The target is an HTH crp-type domain-containing protein from Betaproteobacteria: MTDKLRTALVAMEEMALLPAPQRVARRLALMAEGYGQWTDAGRSRRVIALSQEELSLMLALSRQTINQILKDLQARGLLQVHRGEIEVCDLPALRAAGG

The starting design is a 78-residue minibinder: GDLRELRRQFKRFNALAKKGGEEVLRDLREAGDDPEALAAIRRKALRYALRLIRIQDRIDVLTARVRAARARGEDPDN

The predicted pose of the binder on its target:
């Protein structure tokens, strides 16, 4: 109960205070922190198994808006979008983009 | 089906979170350091949060059902 209450209060705060690009970046950074890592060619990888539909619903943003924000983050080298998943390439930079 | 209802519940959650967050933030800006105003704001925020928790509980159930149907290769709206 207490954790659900905190989560609800945080959702209200984020919806009131953060613009869409920051909310996307913040949510993806938090999810990436919770996922396990594996080594590919000697590097750690953080991959989020999340469809763009799920992200759209979770953040109350259109698919078009999600796609544009992800495109911008990808162009900045912070993540890569794959079929059905998002790979975080630079977690510290992505966290900074979420404020 | 379950997926259609899940979308509806997410829309309800997000609309209520936005409304509640904007009201509470506005009230906080007006309250300053007044302890009675701050206590009233806390009670309002808790009322919104309890409504959000009930919606989230429904979302959690529907999410599990949609994911289970998809894992079995079934249409989550059947």
């Amino acid at each position: 109960m207490t954790d659900k209450l905190r989560t609800a209060l945080v959702a209200m705060e984020e919806m009131a205070l953060l613009p869409a690009p920051q909310r996307v970046a913040r949510r993806l950074a938090l999810m990436a922190e919770g996922y396990g890592q594996w080594t590919d060619a000697g590097r750690s990888r953080r991959v989020i198994a999340l469809s763009q539909e799920e992200l759209s619903l979770m953040l109350a943003l259109s698919r078009q808006t999600i796609n544009q924000i992800l495109k911008d983050l990808q162009a900045r080298g912070l993540l890569q979008v794959h079929r059905g998943e998002i790979e975080v390439c630079d977690l510290p930079a992505l966290r900074a983009a979420g404020g | 089906g379950d997926l259609r209802e899940l979308r509806r519940q997410f829309k309800r959650f997000n609309a209520l979170a936005k409304k509640g967050g904007e009201e509470v933030l506005r009230d906080l800006r007006e309250a300053g350091d007044d302890p009675e105003a701050l206590a009233a704001i806390r009670r309002k925020a808790l009322r919104y949060a309890l409504r959000l928790i009930r919606i989230q509980d429904r979302i959690d159930v529907l999410t599990a059902r949609v994911r289970a149907a998809r894992a079995r290769g079934e249409d989550p709206d059947n």

The site is mostly helical and largely nonpolar. One part runs from target Lys4 to Leu17 and includes Met12 and Met15; the other runs from Glu53 to Ala60 and includes Leu57 and Met58. Binder helix 1 spans both parts, while helix 2 lies mainly along the first.

All structures and outcomes here are computed rather than measured, with each effect judged by comparing predicted interfaces. Mutations are always in the binder, and each design is made from and compared with the template, the best design so far.

The first design changes alanine 17 to tryptophan, lysine 18 to tyrosine and tyrosine 48 to leucine. Ala17 and Tyr48 rest against target Met12, and Lys18 against target Met15. The combination is computed to be strongly unfavorable. The binder has no reliable placement, perhaps because tryptophan cannot fit where a methyl group sat.

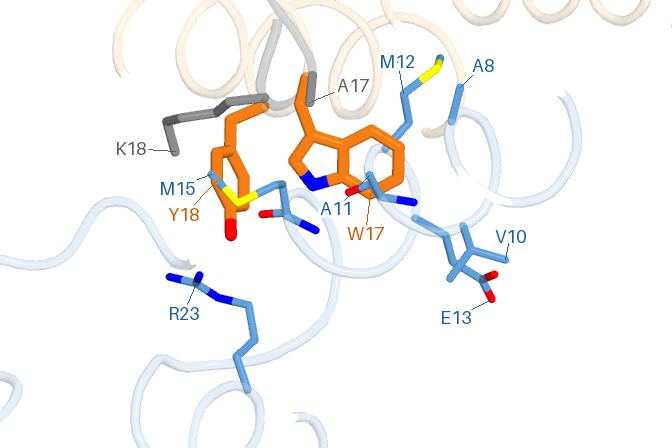
Alanine 17 to tryptophan and lysine 18 to tyrosine near target Met12 and Met15, with old side chains gray, new ones orange and target residues blue. Throughout, dashed lines are the polar contacts of just the one model drawn; only those that persist from model to model count as bonds in the text.

Next come leucine 3 to arginine and alanine 45 to tyrosine. Leu3 grazes target Glu53, and Ala45 grazes target Leu9 and Met12. This pair is also computed to be strongly unfavorable, with no dependable pose. A light contact may not mean there is room for a ring.

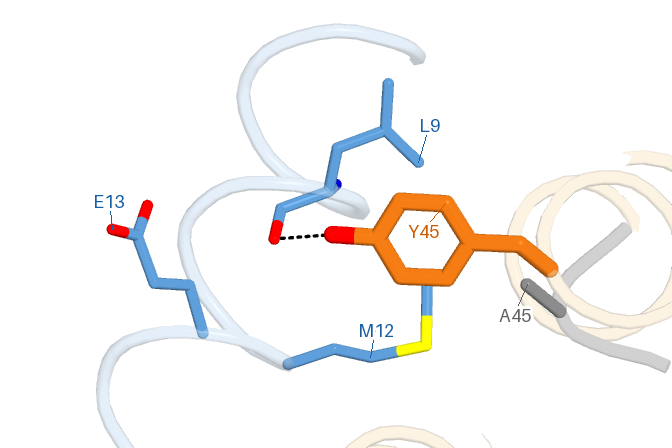
Alanine 45 to tyrosine near target Leu9 and Met12.

Lysine 18 to tyrosine, beside target Met15, is now paired with glycine 21 to asparagine, at the edge of target Met12 and Ala16. The computed effect is strongly unfavorable, and the binder's position becomes uncertain. Tyr18 is a suspect shared with the first design, but neither design isolates it.

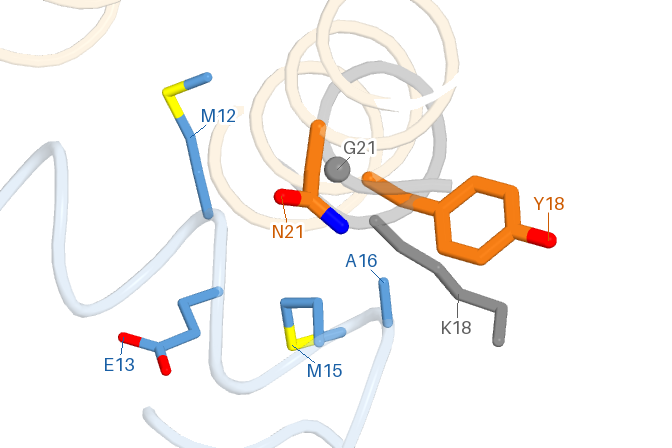
Glycine 21 to asparagine and lysine 18 to tyrosine near target Met15 and Ala16.

Leucine 52 to lysine alters a helix 2 residue lying against target Ala8 and Met12. Alone, it is computed to be strongly unfavorable. No clear pose remains, probably because burying a charge on this nonpolar patch is costly.

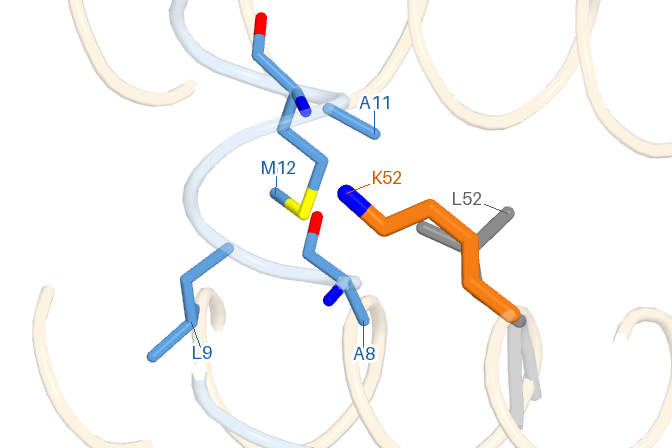
Leucine 52 to lysine near target Ala8 and Met12.

Alanine 49 to serine comes with aspartate 57 to threonine. Ala49 sits against target Leu9, and Asp57 forms a salt bridge with target Lys4. The prediction is unfavorable. Ser49 only brushes the target and Thr57 makes no lasting contact, so weaker packing, the lost charge pair or both may be responsible.

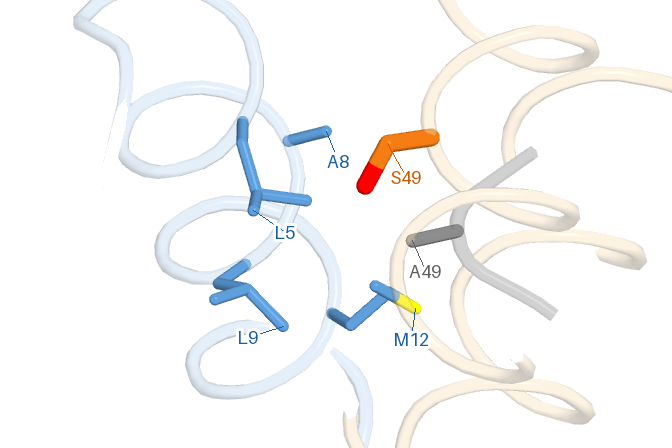
Alanine 49 to serine near target Ala8 and Leu9.

Another design combines glutamate 22 to asparagine with arginine 67 to methionine. Glu22 lightly touches target Ala16, while Arg67 pairs with target Glu54. It is computed to be unfavorable. Methionine cannot keep the salt bridge, but without a trustworthy pose the cause stays open.

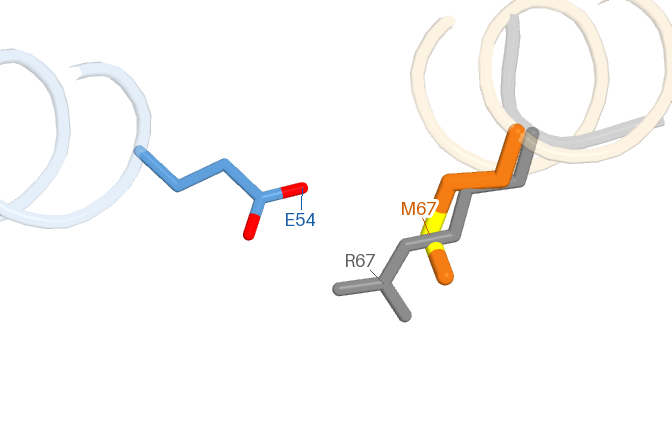
Arginine 67 to methionine near target Glu54.

Consider arginine 7 to asparagine, phenylalanine 10 to histidine and alanine 49 to isoleucine. Arg7 pairs with target Glu53 and leans on Leu57, Phe10 covers target Leu57 and Met58, and Ala49 meets target Leu9. Together they are computed to be unfavorable. Those packing contacts survive, Ile49 adds target Ala8, and binder Asp60 pairs with target Lys4, but the Glu53 bridge goes and binder Leu46 leaves target Leu5. These losses, or the more polar ring, may outweigh the gains.

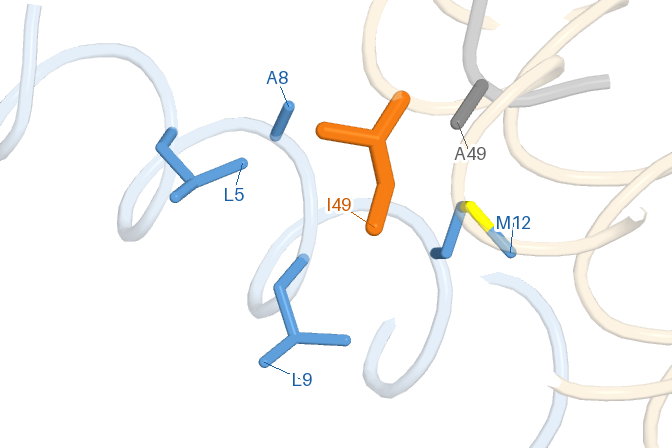
Alanine 49 to isoleucine near target Ala8 and Leu9.

Leucine 46 to alanine shortens a side chain that rests on target Leu5. The computed result is unfavorable. Ala46 holds no steady contact, which suggests that the leucine supplies useful hydrophobic packing.

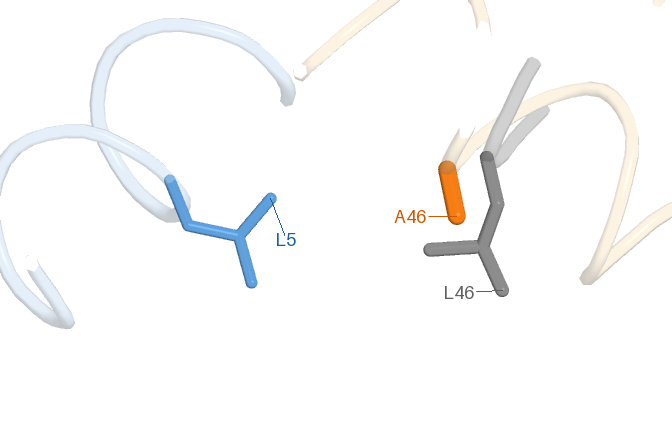
Leucine 46 to alanine near target Leu5.

Alanine 45 to glutamine, leucine 46 to arginine and alanine 49 to isoleucine alter the stretch facing target Leu5, Leu9 and Met12. The set is computed to be neutral, and the template stays. Gln45 remains marginal and Arg46 loses contact, but Ile49 spans target Leu5, Ala8 and Leu9, and binder Gln56 gains a hydrogen bond to the backbone of target Lys4. The gains plausibly offset the missing leucine.

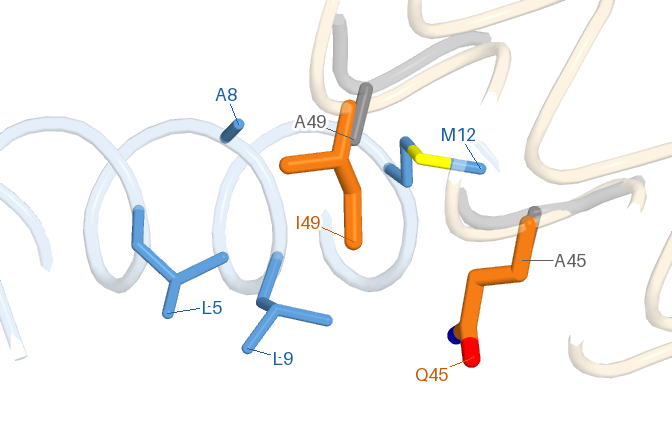
Alanine 49 to isoleucine and alanine 45 to glutamine near target Leu5, Leu9 and Met12.

Now take glycine 21 to methionine, alanine 45 to leucine and isoleucine 53 to alanine. Gly21 and Ala45 skim the surface around target Met12, while Ile53 presses on target Lys4 and Leu5. This design is computed to be unfavorable and cannot be placed with confidence. Either added bulk or lost packing could explain it.

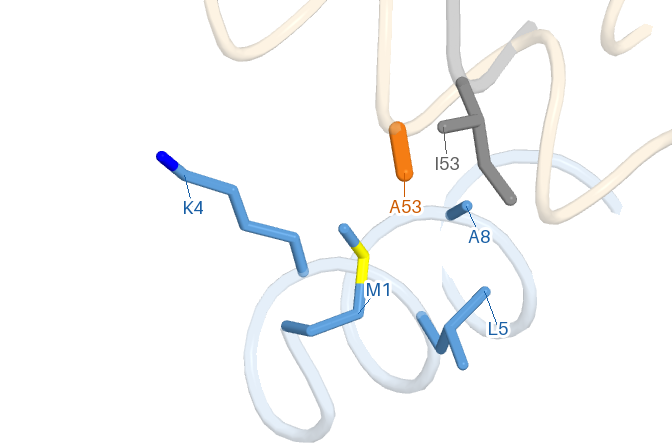
Isoleucine 53 to alanine near target Lys4 and Leu5.

Asparagine 14 to glutamine lengthens a helix 1 residue that touches target Ala60 and hydrogen bonds to the backbone of target Leu57. The mutation is computed to be favorable, and this design becomes the template. Gln14 gives up the hydrogen bond but reaches target Met15 as well as Ala60. Binder Ala17, Glu22 and Asp60 gain contacts with target Met15, Ala16 and Lys4 respectively, while binder Arg67 loses its salt bridge. The longer side chain may let the helices settle better across the site.

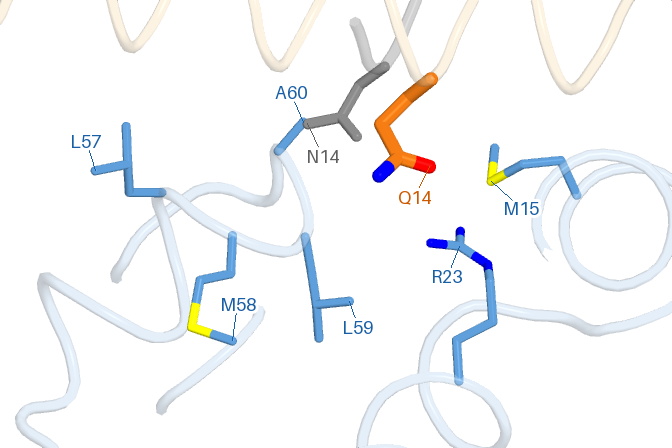
Asparagine 14 to glutamine near target Met15, Leu57 and Ala60.

On this template, glycine 21 to phenylalanine joins aspartate 57 to valine. Gly21 lies near target Met12 and Ala16, and Asp57 pairs with target Lys4. The prediction is strongly unfavorable, with no reliable pose. Crowding at position 21 and removal of the charge are both plausible causes.

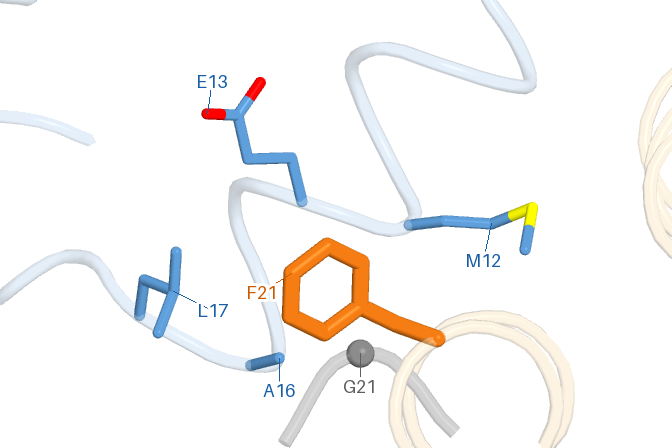
Glycine 21 to phenylalanine near target Met12 and Ala16.

The next design carries phenylalanine 10 to leucine, alanine 17 to serine and leucine 25 to methionine. Phe10 covers target Leu57 and Met58, Ala17 nestles among target Ala11, Met12 and Met15, and Leu25 grazes target Leu17. It is computed to be strongly unfavorable. The pose is unresolved, though a hydroxyl in nonpolar surroundings or the missing ring could be at fault.

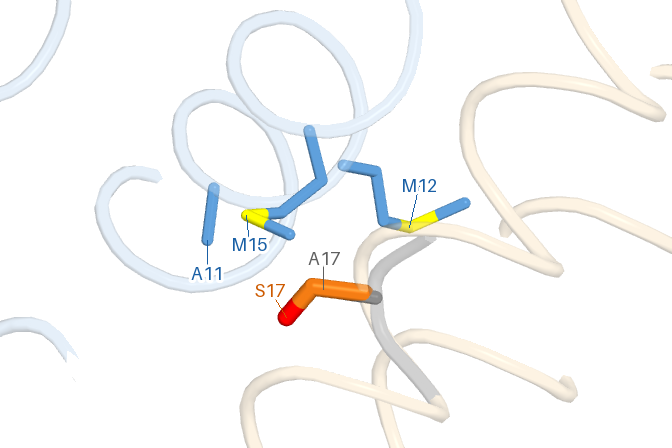
Alanine 17 to serine near target Ala11, Met12 and Met15.

Arginine 7 to glutamine replaces a residue that, in this template, simply leans on target Leu57. The computed effect is neutral, and the mutation is not kept. Gln7 makes the same contact, so the charge appears dispensable.

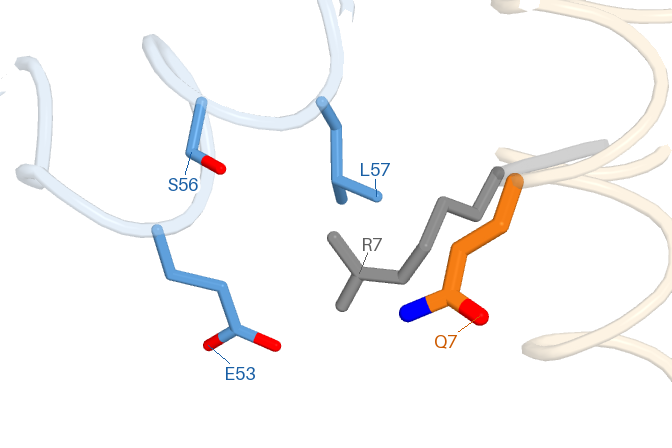
Arginine 7 to glutamine near target Glu53 and Leu57.

Phenylalanine 10 to threonine, glutamine 14 to leucine and glutamate 22 to tyrosine come together. Phe10 contacts target Leu57 and Met58, Gln14 target Met15 and Ala60, and Glu22 target Ala16. The prediction is about even, leaving the template unchanged. Thr10 scarcely reaches the target and binder Asp60 loses its salt bridge, but Leu14 adds target Leu59 and Tyr22 keeps target Ala16. Better packing at 14 may balance poorer packing at 10.

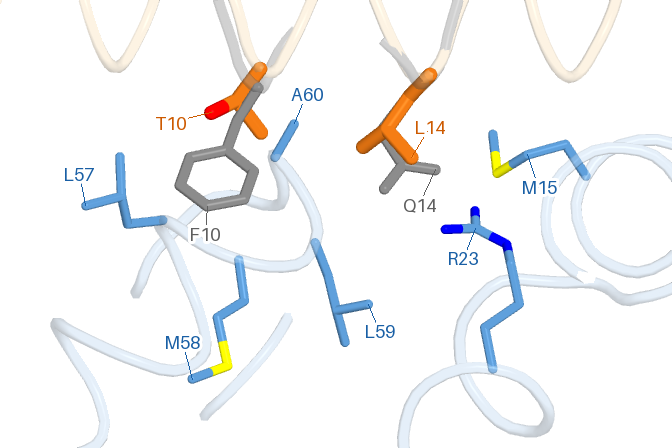
Glutamine 14 to leucine and phenylalanine 10 to threonine near target Met15, Leu57 and Leu59.

Phenylalanine 10 to tryptophan and glutamine 14 to tyrosine revisit the positions facing target Leu57, Met58, Met15 and Ala60. The pair is computed to be strongly favorable, and both enter the template. Trp10 keeps the contacts of phenylalanine. Tyr14 lies against target Met15, Leu59 and Ala60 and hydrogen bonds to target Arg27 and the Met58 backbone, while binder Gln56 gains contact with target Lys4. A ring tipped with a hydroxyl seems to suit this mixed surface, although the design does not separate the two mutations.

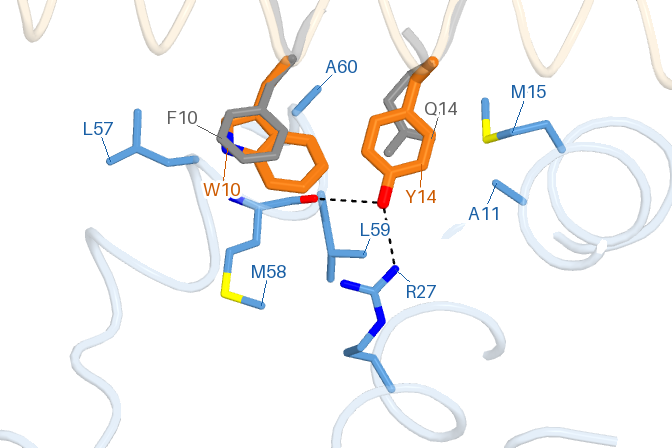
Glutamine 14 to tyrosine and phenylalanine 10 to tryptophan near target Met15, Arg27 and Met58.

Tryptophan 10 to methionine and tyrosine 14 to methionine put flexible chains at those same contacts, alongside glycine 21 to tyrosine near target Met12 and Ala16. The computed outcome is strongly unfavorable, and no convincing pose emerges. Methionine cannot reproduce the tyrosine's hydrogen bonds, and bulk at 21 may again interfere.

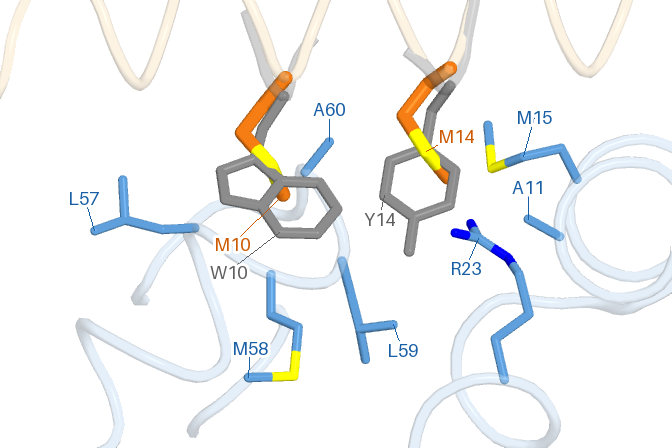
Tyrosine 14 to methionine and tryptophan 10 to methionine near target Met15, Leu57 and Met58.

Leucine 3 to isoleucine, tryptophan 10 to phenylalanine and glutamate 22 to valine follow. Leu3 touches target Leu57, Trp10 target Leu57 and Met58, and Glu22 target Ala16. The design is computed to be favorable and becomes the template. Ile3 only brushes its partner, while Phe10 and Val22 keep theirs, so the contacts do not explain the gain. Valine may suit the nonpolar target Ala16 better than glutamate does, and tryptophan appears unnecessary at 10.

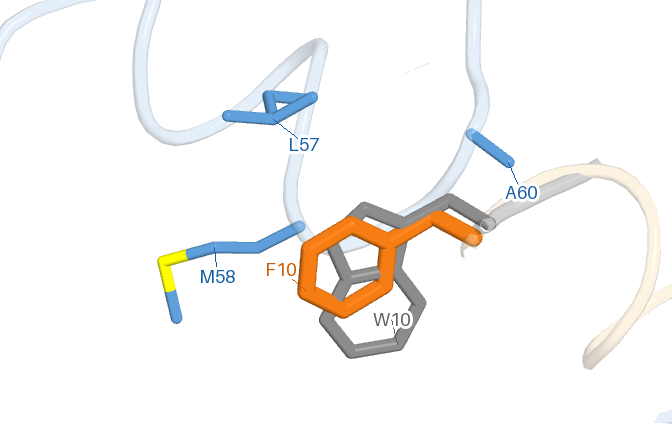
Tryptophan 10 to phenylalanine near target Leu57 and Met58.

This last template is the best design overall: GDIRELRRQFKRFYALAKKGGVEVLRDLREAGDDPEALAAIRRKALRYALRLIRIQDRIDVLTARVRAARARGEDPDN

It differs from the start by leucine 3 to isoleucine, asparagine 14 to tyrosine and glutamate 22 to valine. Its interface is confidently predicted and is computed to be far more favorable than the starting one.

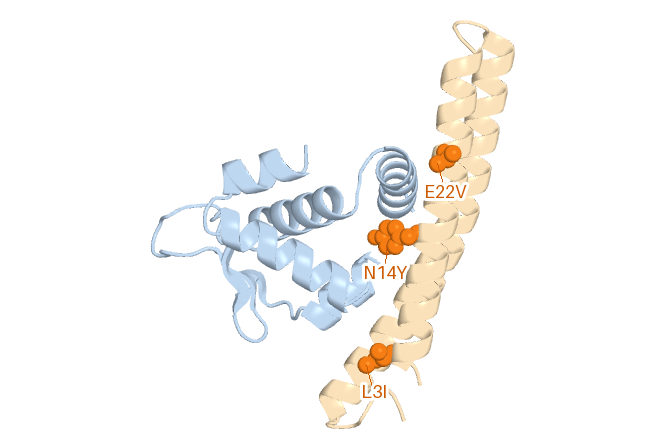
The final complex, with the target pale blue, the binder pale orange and side chains that differ from the start as orange spheres.

Against this target, the predictions favor a nonpolar binder face with a few well-placed polar groups. On helix 1, they favor tyrosine at 14, packing among target Met15, Leu59 and Ala60 while hydrogen bonding to Arg27 and the Met58 backbone. The best design combines it with phenylalanine at 10 over target Leu57 and Met58, small residues at 17 and 21, and valine at 22 against target Ala16. Position 7 appears not to need a charge.

On helix 2, they favor leucine at 52 against target Ala8 and Met12, nonpolar side chains at 46, 49 and 53 around target Leu5 and Leu9, and probably acids at 57 and 60 beside target Lys4. The clearest things to avoid are lysine at 52 and trimming Leu46 without compensation. Every design that replaces binder Ala17, Lys18, Gly21 or Asp57 is also computed to be unfavorable, but each carries other mutations, so those warnings are less certain.